The target is a DUF4890 domain-containing protein from Flavobacteriaceae.

Target sequence: MKTNYVALALFLILIQSVNAQKTDAEEMAAYQTKTMTAELNLSEEQKPKVAAINTKYAEESANLINADGSMFGKMGDMKAINKRKNAELEKVLNERQMEKYEDDLAPKMRKHMRKHMMG

Starting binder: SDDDEKELYALIIKILAQLQIFMNIKKNGDDDDDEEAAESIKKTIMKSGDQLKQKFPKNDEVKAFLSYVLMVLIFA

The two are predicted to dock like this:
């Protein structure tokens, strides 16, 4: 009986957080673009292209997370989304920028976003 | 329906406990045993989540909860 009320309260709190996911995707894309601009020294020509790529894939990721499907299936589909994102970024970033993005910056940004969800 | 409600909350509590363990390992762990434990728990969470979805496939609150769980696992 008591466990049901605590679990229900935690469940409702978590549902409220998930309902803001559309806004979170826009904020995630903005964070990624700002960080990449600064850390990769993006040119004025690169900035809008990177922003568009980040926005596109943040929206695709959010749609996938909220779609019907198994968690195992969605994890595989998320891997495919990330692969396509990296392929598009490779067309915009030079070789040195892409290497720093994949090896250093993307892992750091993922950890930062994890702290936002864990916090 | 009363038995279904008890089962729903039992599965949610189980997944939340597994998530807490997973997040603690990701925060504090840094060796091969910790990485293996984190990966094992991640798979267990995904199995438990798919079990919950299968049991309550039209429950919107379950759908929202599992979306949150999936986000935590993706960005860990």
């Amino acid at each position: 009986m008591k466990t049901n009320y605590v679990a229900l309260a935690l469940f409702l709190i978590l549902i409220q957080s998930v309902n803001a996911q559309k806004t979170d995707a826009e904020e995630m894309a903005a964070y990624q673009t700002k960080t990449m601009t600064a850390e990769l020294n993006l040119s004025e020509e690169q900035k809008p292209k990177v922003a568009a790529i980040n926005t596109k894939y943040a929206e695709e990721s959010a749609n996938l997370i909220n779609a019907d499907g198994s968690m195992f299936g969605k994890m595989g589909d998320m891997k495919a989304i990330n692969k396509r994102k990296n392929a598009e970024l490779e067309k915009v970033l030079n070789e040195r920028q892409m290497e720093k993005y994949e090896d250093d910056l993307a892992p750091k940004m993922r950890k930062h976003m994890r702290k936002h969800m864990m916090g | 329906s009363d038995d279904d409600e008890k089962e729903l909350y039992a599965l949610i509590i189980k997944i939340l406990a597994q998530l807490q363990i997973f997040m603690n390992i990701k925060k504090n762990g840094d060796d091969d045993d910790d990485e293996e434990a984190a990966e094992s728990i991640k798979k267990t969470i995904m199995k438990s989540g798919d079990q919950l979805k299968q049991k309550f496939p039209k429950n919107d609150e379950v759908k929202a909860f599992l979306s949150y769980v999936l986000m935590v696992l993706i960005f860990a």

All structures and binding outcomes here are computed predictions, not laboratory measurements.

## Mutant 1

Problem: The starting binder is the first baseline. Its Leu16 (helix 1) grazes target Leu10 and Leu14, and its terminal Ala76 grazes target Arg114. What do Leu16→Asn and Ala76→Glu do?

Solution: Predicted stability hardly changes, so the baseline stays. The binder shifts, with Asn16 meeting target Ile13 and Glu76's backbone hydrogen-bonding to target Arg114. Packing lost by binder Phe65 and Tyr68 may offset these gains.

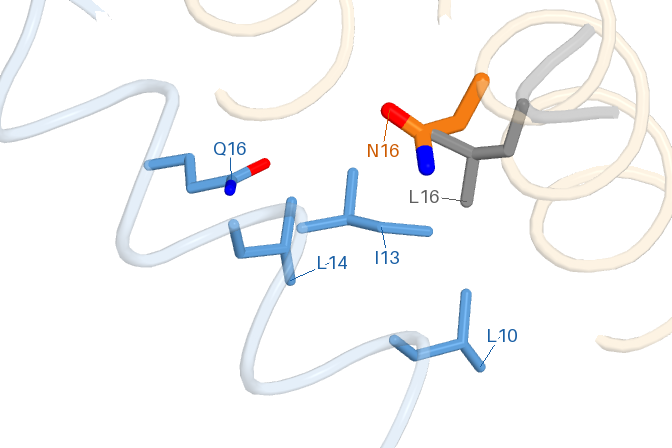
Leu16→Asn (old side chain gray, new orange) is shown with target Leu10, Ile13 and Leu14 (blue). Throughout, dashed lines are the polar contacts of just the one model drawn; the text goes by what most predictions agree on, which may be fewer bonds.

## Mutant 2

Problem: On binder helix 3, Ser67 hydrogen-bonds to target Ile65's backbone, and Phe75 lies against target Met28, Met113 and Met117. How do Ser67→Lys and Phe75→Tyr fare?

Solution: They are predicted to stabilize the complex and enter the baseline. Lys67 touches target Val18 and Ile65 and hydrogen-bonds to Asn66, while Tyr75 meets target Arg110, Met113 and Arg114. Both pair a nonpolar body with a polar tip, which may suit this mixed surface.

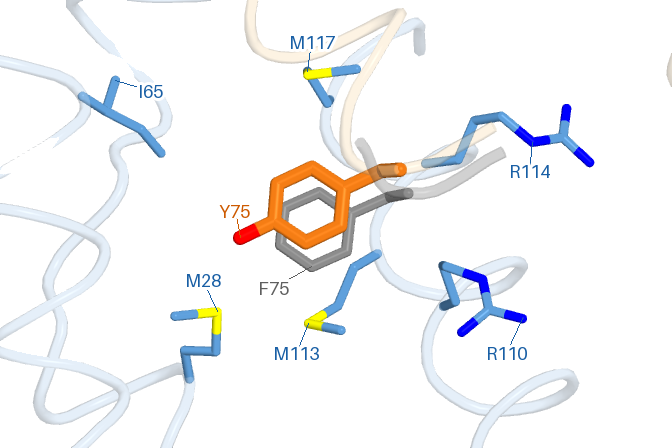
Phe75→Tyr appears with target Met28, Arg110, Met113 and Arg114.

## Mutant 3

Problem: Along helix 3, Glu61 touches target Phe11, Leu73 touches target Met75, and Tyr75 touches target Arg110, Met113 and Arg114. What follows from Glu61→Phe, Leu73→Val and Tyr75→Ala?

Solution: The complex is predicted to be about as stable, and the baseline stands. Phe61 meets target Leu12, while Val73 and Ala75 largely lose contact. New packing by binder Lys26, Lys42 and Lys43 may compensate.

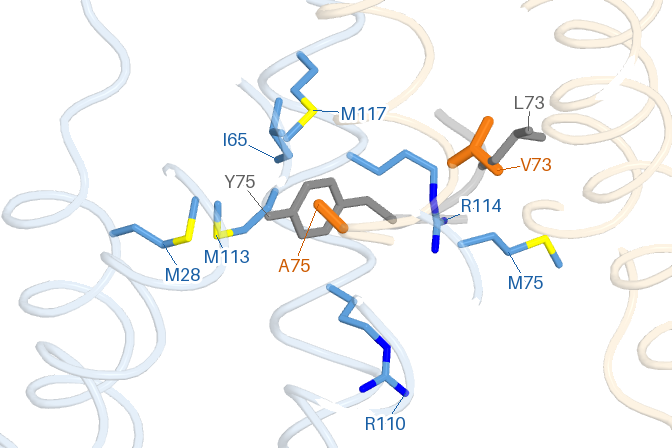
Tyr75→Ala and Leu73→Val appear with target Met75, Met113 and Arg114.

## Mutant 4

Problem: On helix 3, Ala64 contacts target Ile15, Tyr68 contacts target Leu14 and Val18, and Leu70 contacts target Ile65, Met71, Lys74 and Met75. What about Ala64→Phe, Tyr68→Val and Leu70→Trp?

Solution: This mutant is predicted to destabilize the complex greatly and is dropped. No reliable bound arrangement emerges, so its contacts are unknown. Crowding by the two new rings is one possibility.

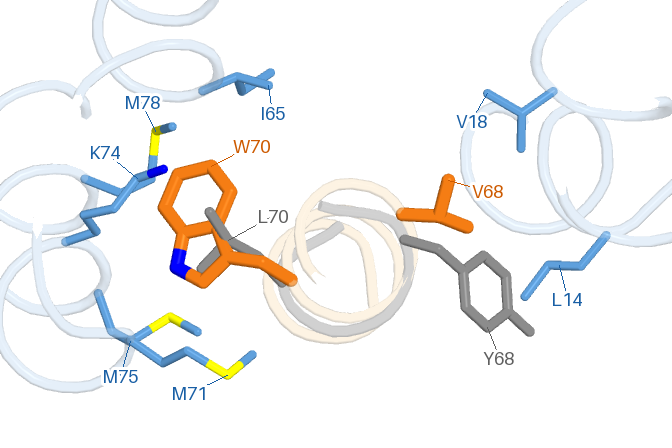
Leu70→Trp and Tyr68→Val appear with target Leu14, Val18, Ile65 and Met71.

## Mutant 5

Problem: On helix 1, Met23 touches target Met118, and Lys27 has no steady partner. Lys53 (helix 2) pairs with target Asp68 and bonds to Gly69's backbone. What do Met23→Leu, Lys27→Glu and Lys53→Tyr do?

Solution: Together they are predicted to stabilize the complex, and all are kept. Leu23 packs against target Arg114, Glu27 forms a salt bridge with it, and Tyr53 retains the backbone bond. Reversing a charge beside the arginine plausibly contributes.

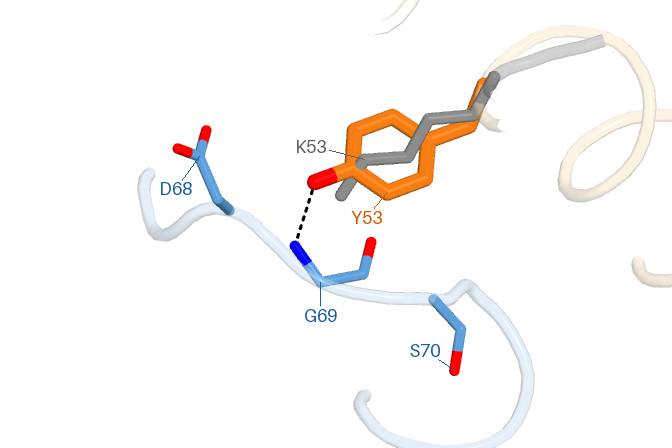
Lys53→Tyr appears with target Asp68, Gly69 and Ser70.

## Mutant 6

Problem: On helix 2, Asp50 hydrogen-bonds to the backbone of target Met71 and Phe72, and Tyr53 to that of target Gly69. How do Asp50→Asn and Tyr53→Arg fare?

Solution: Strong destabilization is predicted, so neither is kept. Asn50 only brushes target Ser70, and Arg53 rests on target Gly69 and Ser70. Losing the backbone bonds is the likely cost.

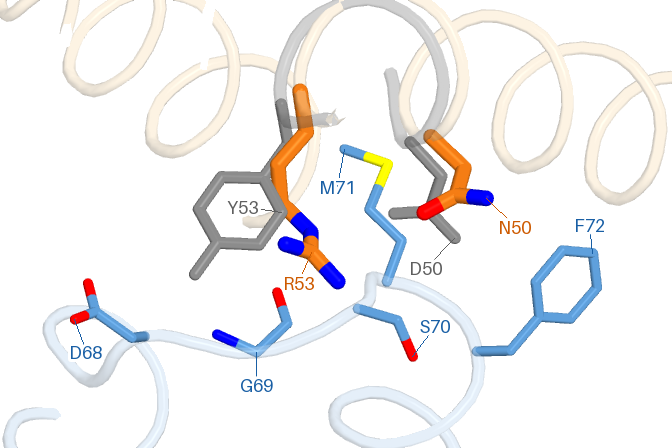
Tyr53→Arg and Asp50→Asn appear with target Gly69 through Phe72.

## Mutant 7

Problem: Binder Glu27 pairs with target Arg114, and Lys43 (helix 2) grazes target Phe72. What follows from Glu27→Asp and Lys43→Phe?

Solution: The pair is predicted to stabilize the complex and joins the baseline. Asp27 forms salt bridges with target Arg114 and Lys115 and touches Lys111, while Phe43 packs against target Phe72. Charge pairing, aromatic contact or both may be responsible.

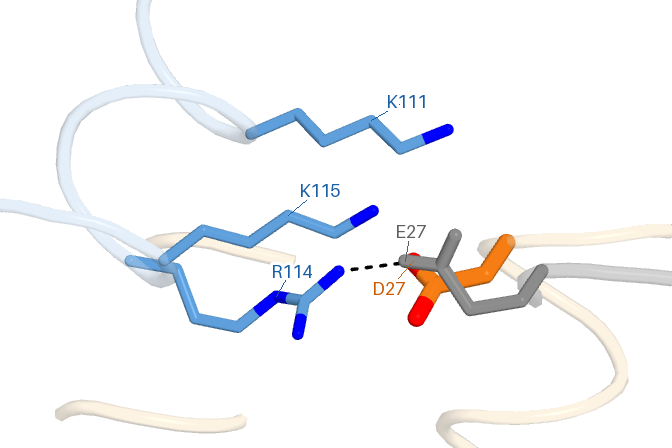
Glu27→Asp appears with target Lys111, Arg114 and Lys115.

## Mutant 8

Problem: Binder Asp31, in a loop, has no steady partner, and Lys47 (helix 2) skims target Phe72. What about Asp31→Ser and Lys47→Ser?

Solution: Predicted stability is similar, and the baseline stays. Neither serine gains a contact, suggesting that both are peripheral.

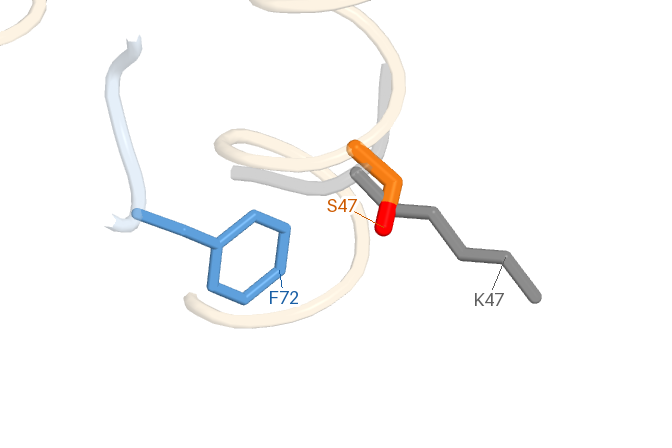
Lys47→Ser appears with target Phe72.

## Mutant 9

Problem: Gly49 (helix 2) grazes target Met71. The binder's own Met71 (helix 3) contacts target Gln21, Ile65 and Met118. What do Gly49→Leu and Met71→Ile do?

Solution: They are predicted to destabilize the complex sharply and are discarded. Leu49 presses on target Met71, and Ile71 touches target Ile65 and Met117. Binder Val69 and Leu70 lose packing, so the added leucine may displace helix 3.

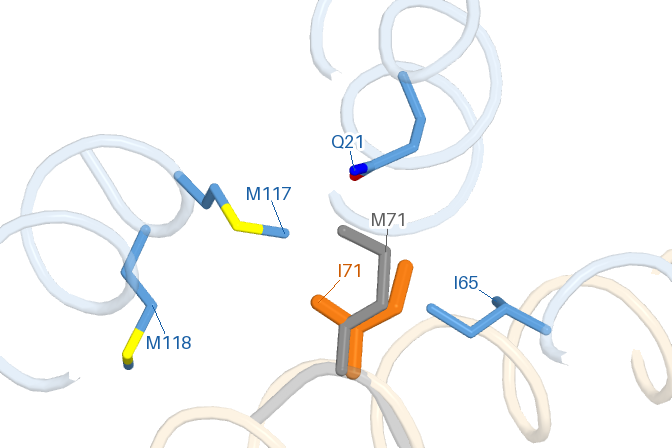
Binder Met71→Ile appears with target Gln21, Ile65, Met117 and Met118.

## Mutant 10

Problem: Binder Asp27 pairs with target Arg114 and Lys115, and Met46 (helix 2) lies against target Met71, Phe72 and Met75. How do Asp27→Glu and Met46→Leu fare?

Solution: They are predicted to be roughly neutral, leaving the baseline in place. Glu27 keeps the salt bridges and Leu46 the packing, apparently because each preserves the original chemistry.

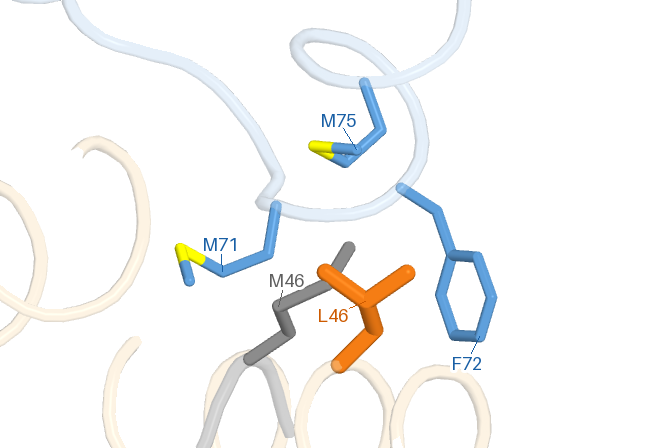
Met46→Leu appears with target Met71, Phe72 and Met75.

## Mutant 11

Problem: Binder Lys47 skims target Phe72, Asp50 bonds to the target backbone, and Glu61 touches target Ile15. What follows from Lys47→Met, Asp50→Asn and Glu61→Asp?

Solution: The set is predicted to destabilize the complex and is dropped. Met47 and Asn50 touch target Phe72, but the backbone bonds vanish and binder Asp61 loses contact. A neutral amide probably substitutes poorly for Asp50's carboxylate.

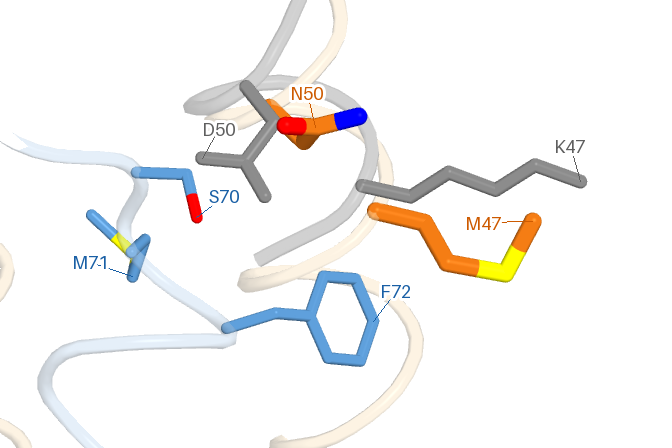
Asp50→Asn and Lys47→Met appear with target Ser70, Met71 and Phe72.

## Mutant 12

Problem: Asp2 (helix 1) lacks a steady partner, and Met46 contacts target Met71, Phe72 and Met75. What about Asp2→Glu and Met46→Leu?

Solution: No real change in stability is predicted, so the baseline holds. Glu2 stays unengaged and Leu46 covers the same patch, which seems to accept either hydrophobic side chain.

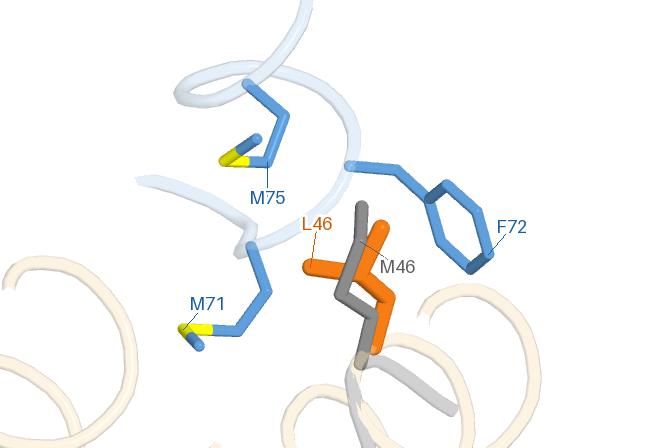
Met46→Leu is shown beside target Met71, Phe72 and Met75.

## Mutant 13

Problem: On binder helix 3, Met71 contacts target Gln21, Ile65 and Met118, and Val72 brushes target Arg114 and Met118. What do Met71→Ile and Val72→Thr do?

Solution: Predicted stability stays about level, and neither is adopted. Ile71 retains target Ile65 and Met118, while Thr72 grazes target Arg114. This tolerance points toward Gly49→Leu as the trouble in mutant 9, without proving it.

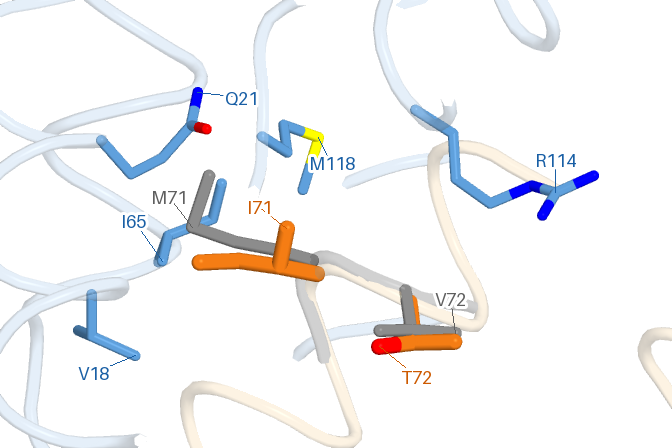
Met71→Ile and Val72→Thr appear with target Gln21, Ile65, Arg114 and Met118.

## Mutant 14

Problem: Binder Leu23 touches target Arg114, and Asp50 bonds to the backbone of target Met71 and Phe72. How do Leu23→Met and Asp50→Glu fare?

Solution: The replacements are predicted to destabilize the complex and are set aside. Met23 keeps its partner, but Glu50 loses the bond to target Phe72, and binder Leu70 leaves target Met71. Despite its matching charge, glutamate may be too long.

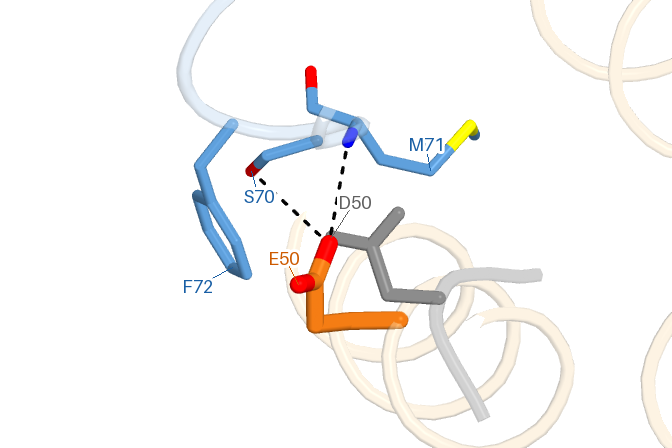
Asp50→Glu appears with target Ser70, Met71 and Phe72.

## Mutant 15

Problem: Binder Asp50 makes those same backbone bonds, while Tyr68 now only skims target Leu14, Val18 and Met118. What follows from Asp50→Trp and Tyr68→Leu?

Solution: A large destabilization is predicted, and the baseline remains. Leu68 packs against target Leu14 and Val18, but Trp50 merely rests on target Ser70. Its bulky ring cannot reproduce aspartate's hydrogen bonds, a likely cause.

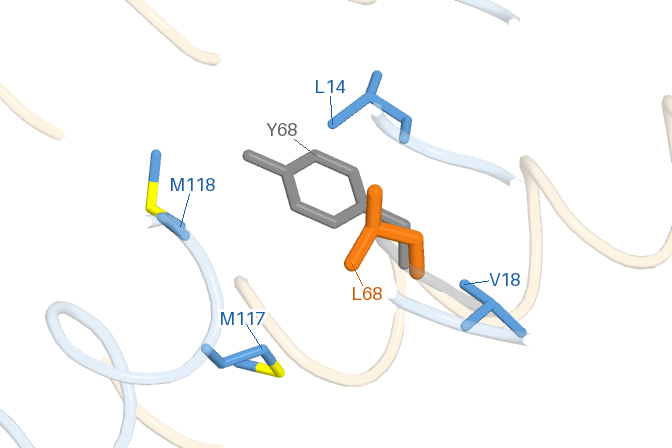
Tyr68→Leu appears with target Leu14, Val18 and Met118.

## Mutant 16

Problem: Binder Ile13 (helix 1) grazes target Ala7, Phe43 touches target Phe72, and Glu61 touches target Ile15. What about Ile13→Val, Phe43→Tyr and Glu61→Tyr?

Solution: The predicted effect on stability is negligible, so none is kept. Val13 has no steady contact, Tyr43 still meets target Phe72, and Tyr61 reaches target Leu12 and Gln16. Either ring seems adequate at position 43.

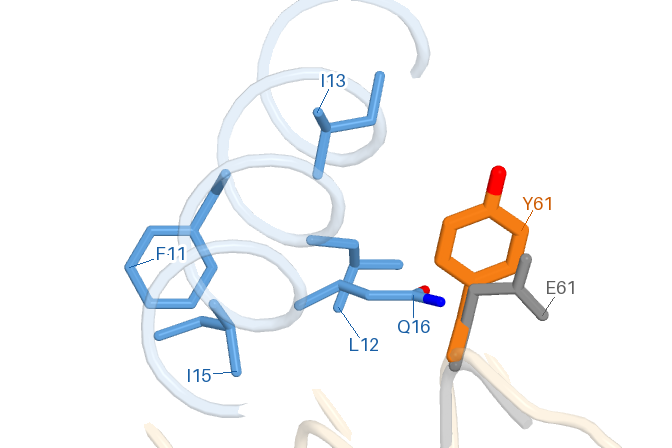
Glu61→Tyr appears with target Leu12, Ile15 and Gln16.

## Mutant 17

Problem: Glu5 (helix 1) brushes target Met1, Asp27 pairs with target Arg114 and Lys115, and Glu61 touches target Ile15. What do Glu5→Ala, Asp27→Ile and Glu61→Asp do?

Solution: They are predicted to destabilize the complex and are dropped. Ala5 is unengaged, Asp61 meets target Phe11 and Ile15, and Ile27 scarcely reaches target Arg114. The lost salt bridges are the likeliest explanation.

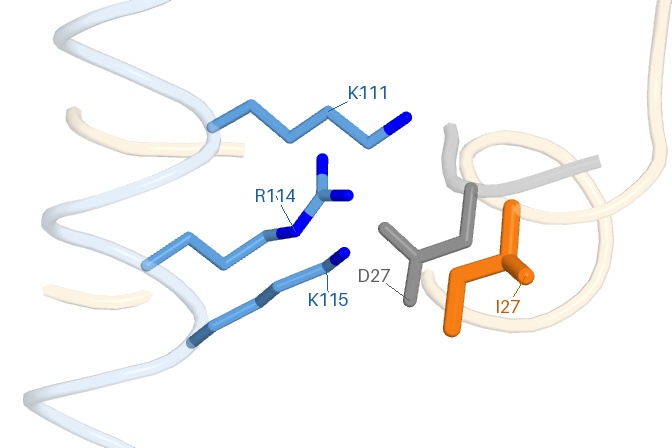
Asp27→Ile appears with target Lys111, Arg114 and Lys115.

## Mutant 18

Problem: On helix 3, Val62 has no steady partner, and Ala64 now grazes target Ile15 and Val18. How do Val62→Ser and Ala64→Leu fare?

Solution: Stability is predicted to be much the same, and the baseline stands. Ser62 remains unengaged, while Leu64 packs against target Ile15, a contact that apparently adds little.

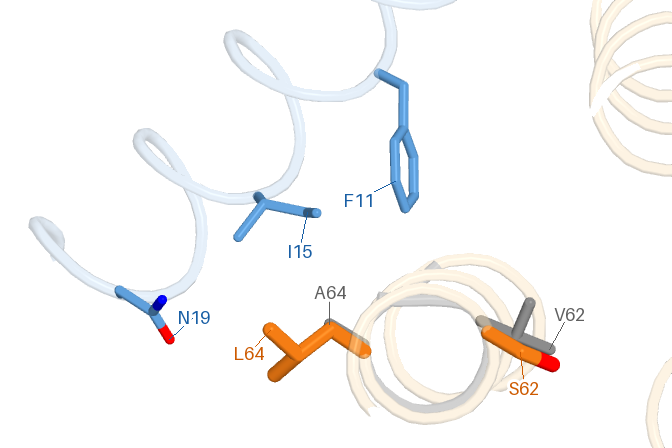
Ala64→Leu and Val62→Ser appear with target Phe11, Ile15 and Asn19.

## What the predictions favor

The best design is mutant 7, predicted to form a far more stable complex than the starting binder. It carries Met23→Leu, Lys27→Asp, Lys43→Phe, Lys53→Tyr, Ser67→Lys and Phe75→Tyr.

Final binder: SDDDEKELYALIIKILAQLQIFLNIKDNGDDDDDEEAAESIKFTIMKSGDQLYQKFPKNDEVKAFLKYVLMVLIYA

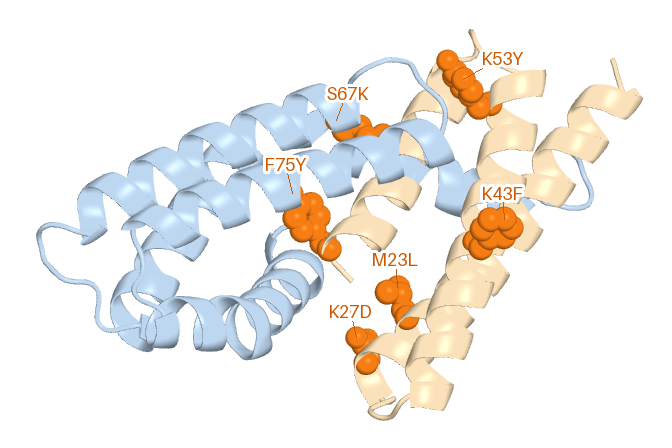
The final complex shows the target in pale blue, the binder in pale orange and the replaced side chains as orange spheres.

Because replacements always come in groups, individual roles are inferred. The predictions favor aspartate at binder position 50, bonding to the backbone of target Met71 and Phe72. These residues begin a helix, where exposed amide groups suit a carboxylate. Position 27 favors either acidic residue, facing target Arg114 and Lys115.

Hydrophobic binder residues 46, 69, 70, 71, 73 and 74 cover the target patch around Ile65, Met71 and Met75, with an aromatic ring at 43 against target Phe72. Binder Tyr53, Lys67 and Tyr75 add packing and hydrogen bonds, though Tyr75 may be dispensable.

The predictions disfavor replacing binder Asp50, even with asparagine or glutamate, removing the acid at 27, or adding bulk at Gly49. They also disfavor combining large rings at 64 and 70 with valine at 68.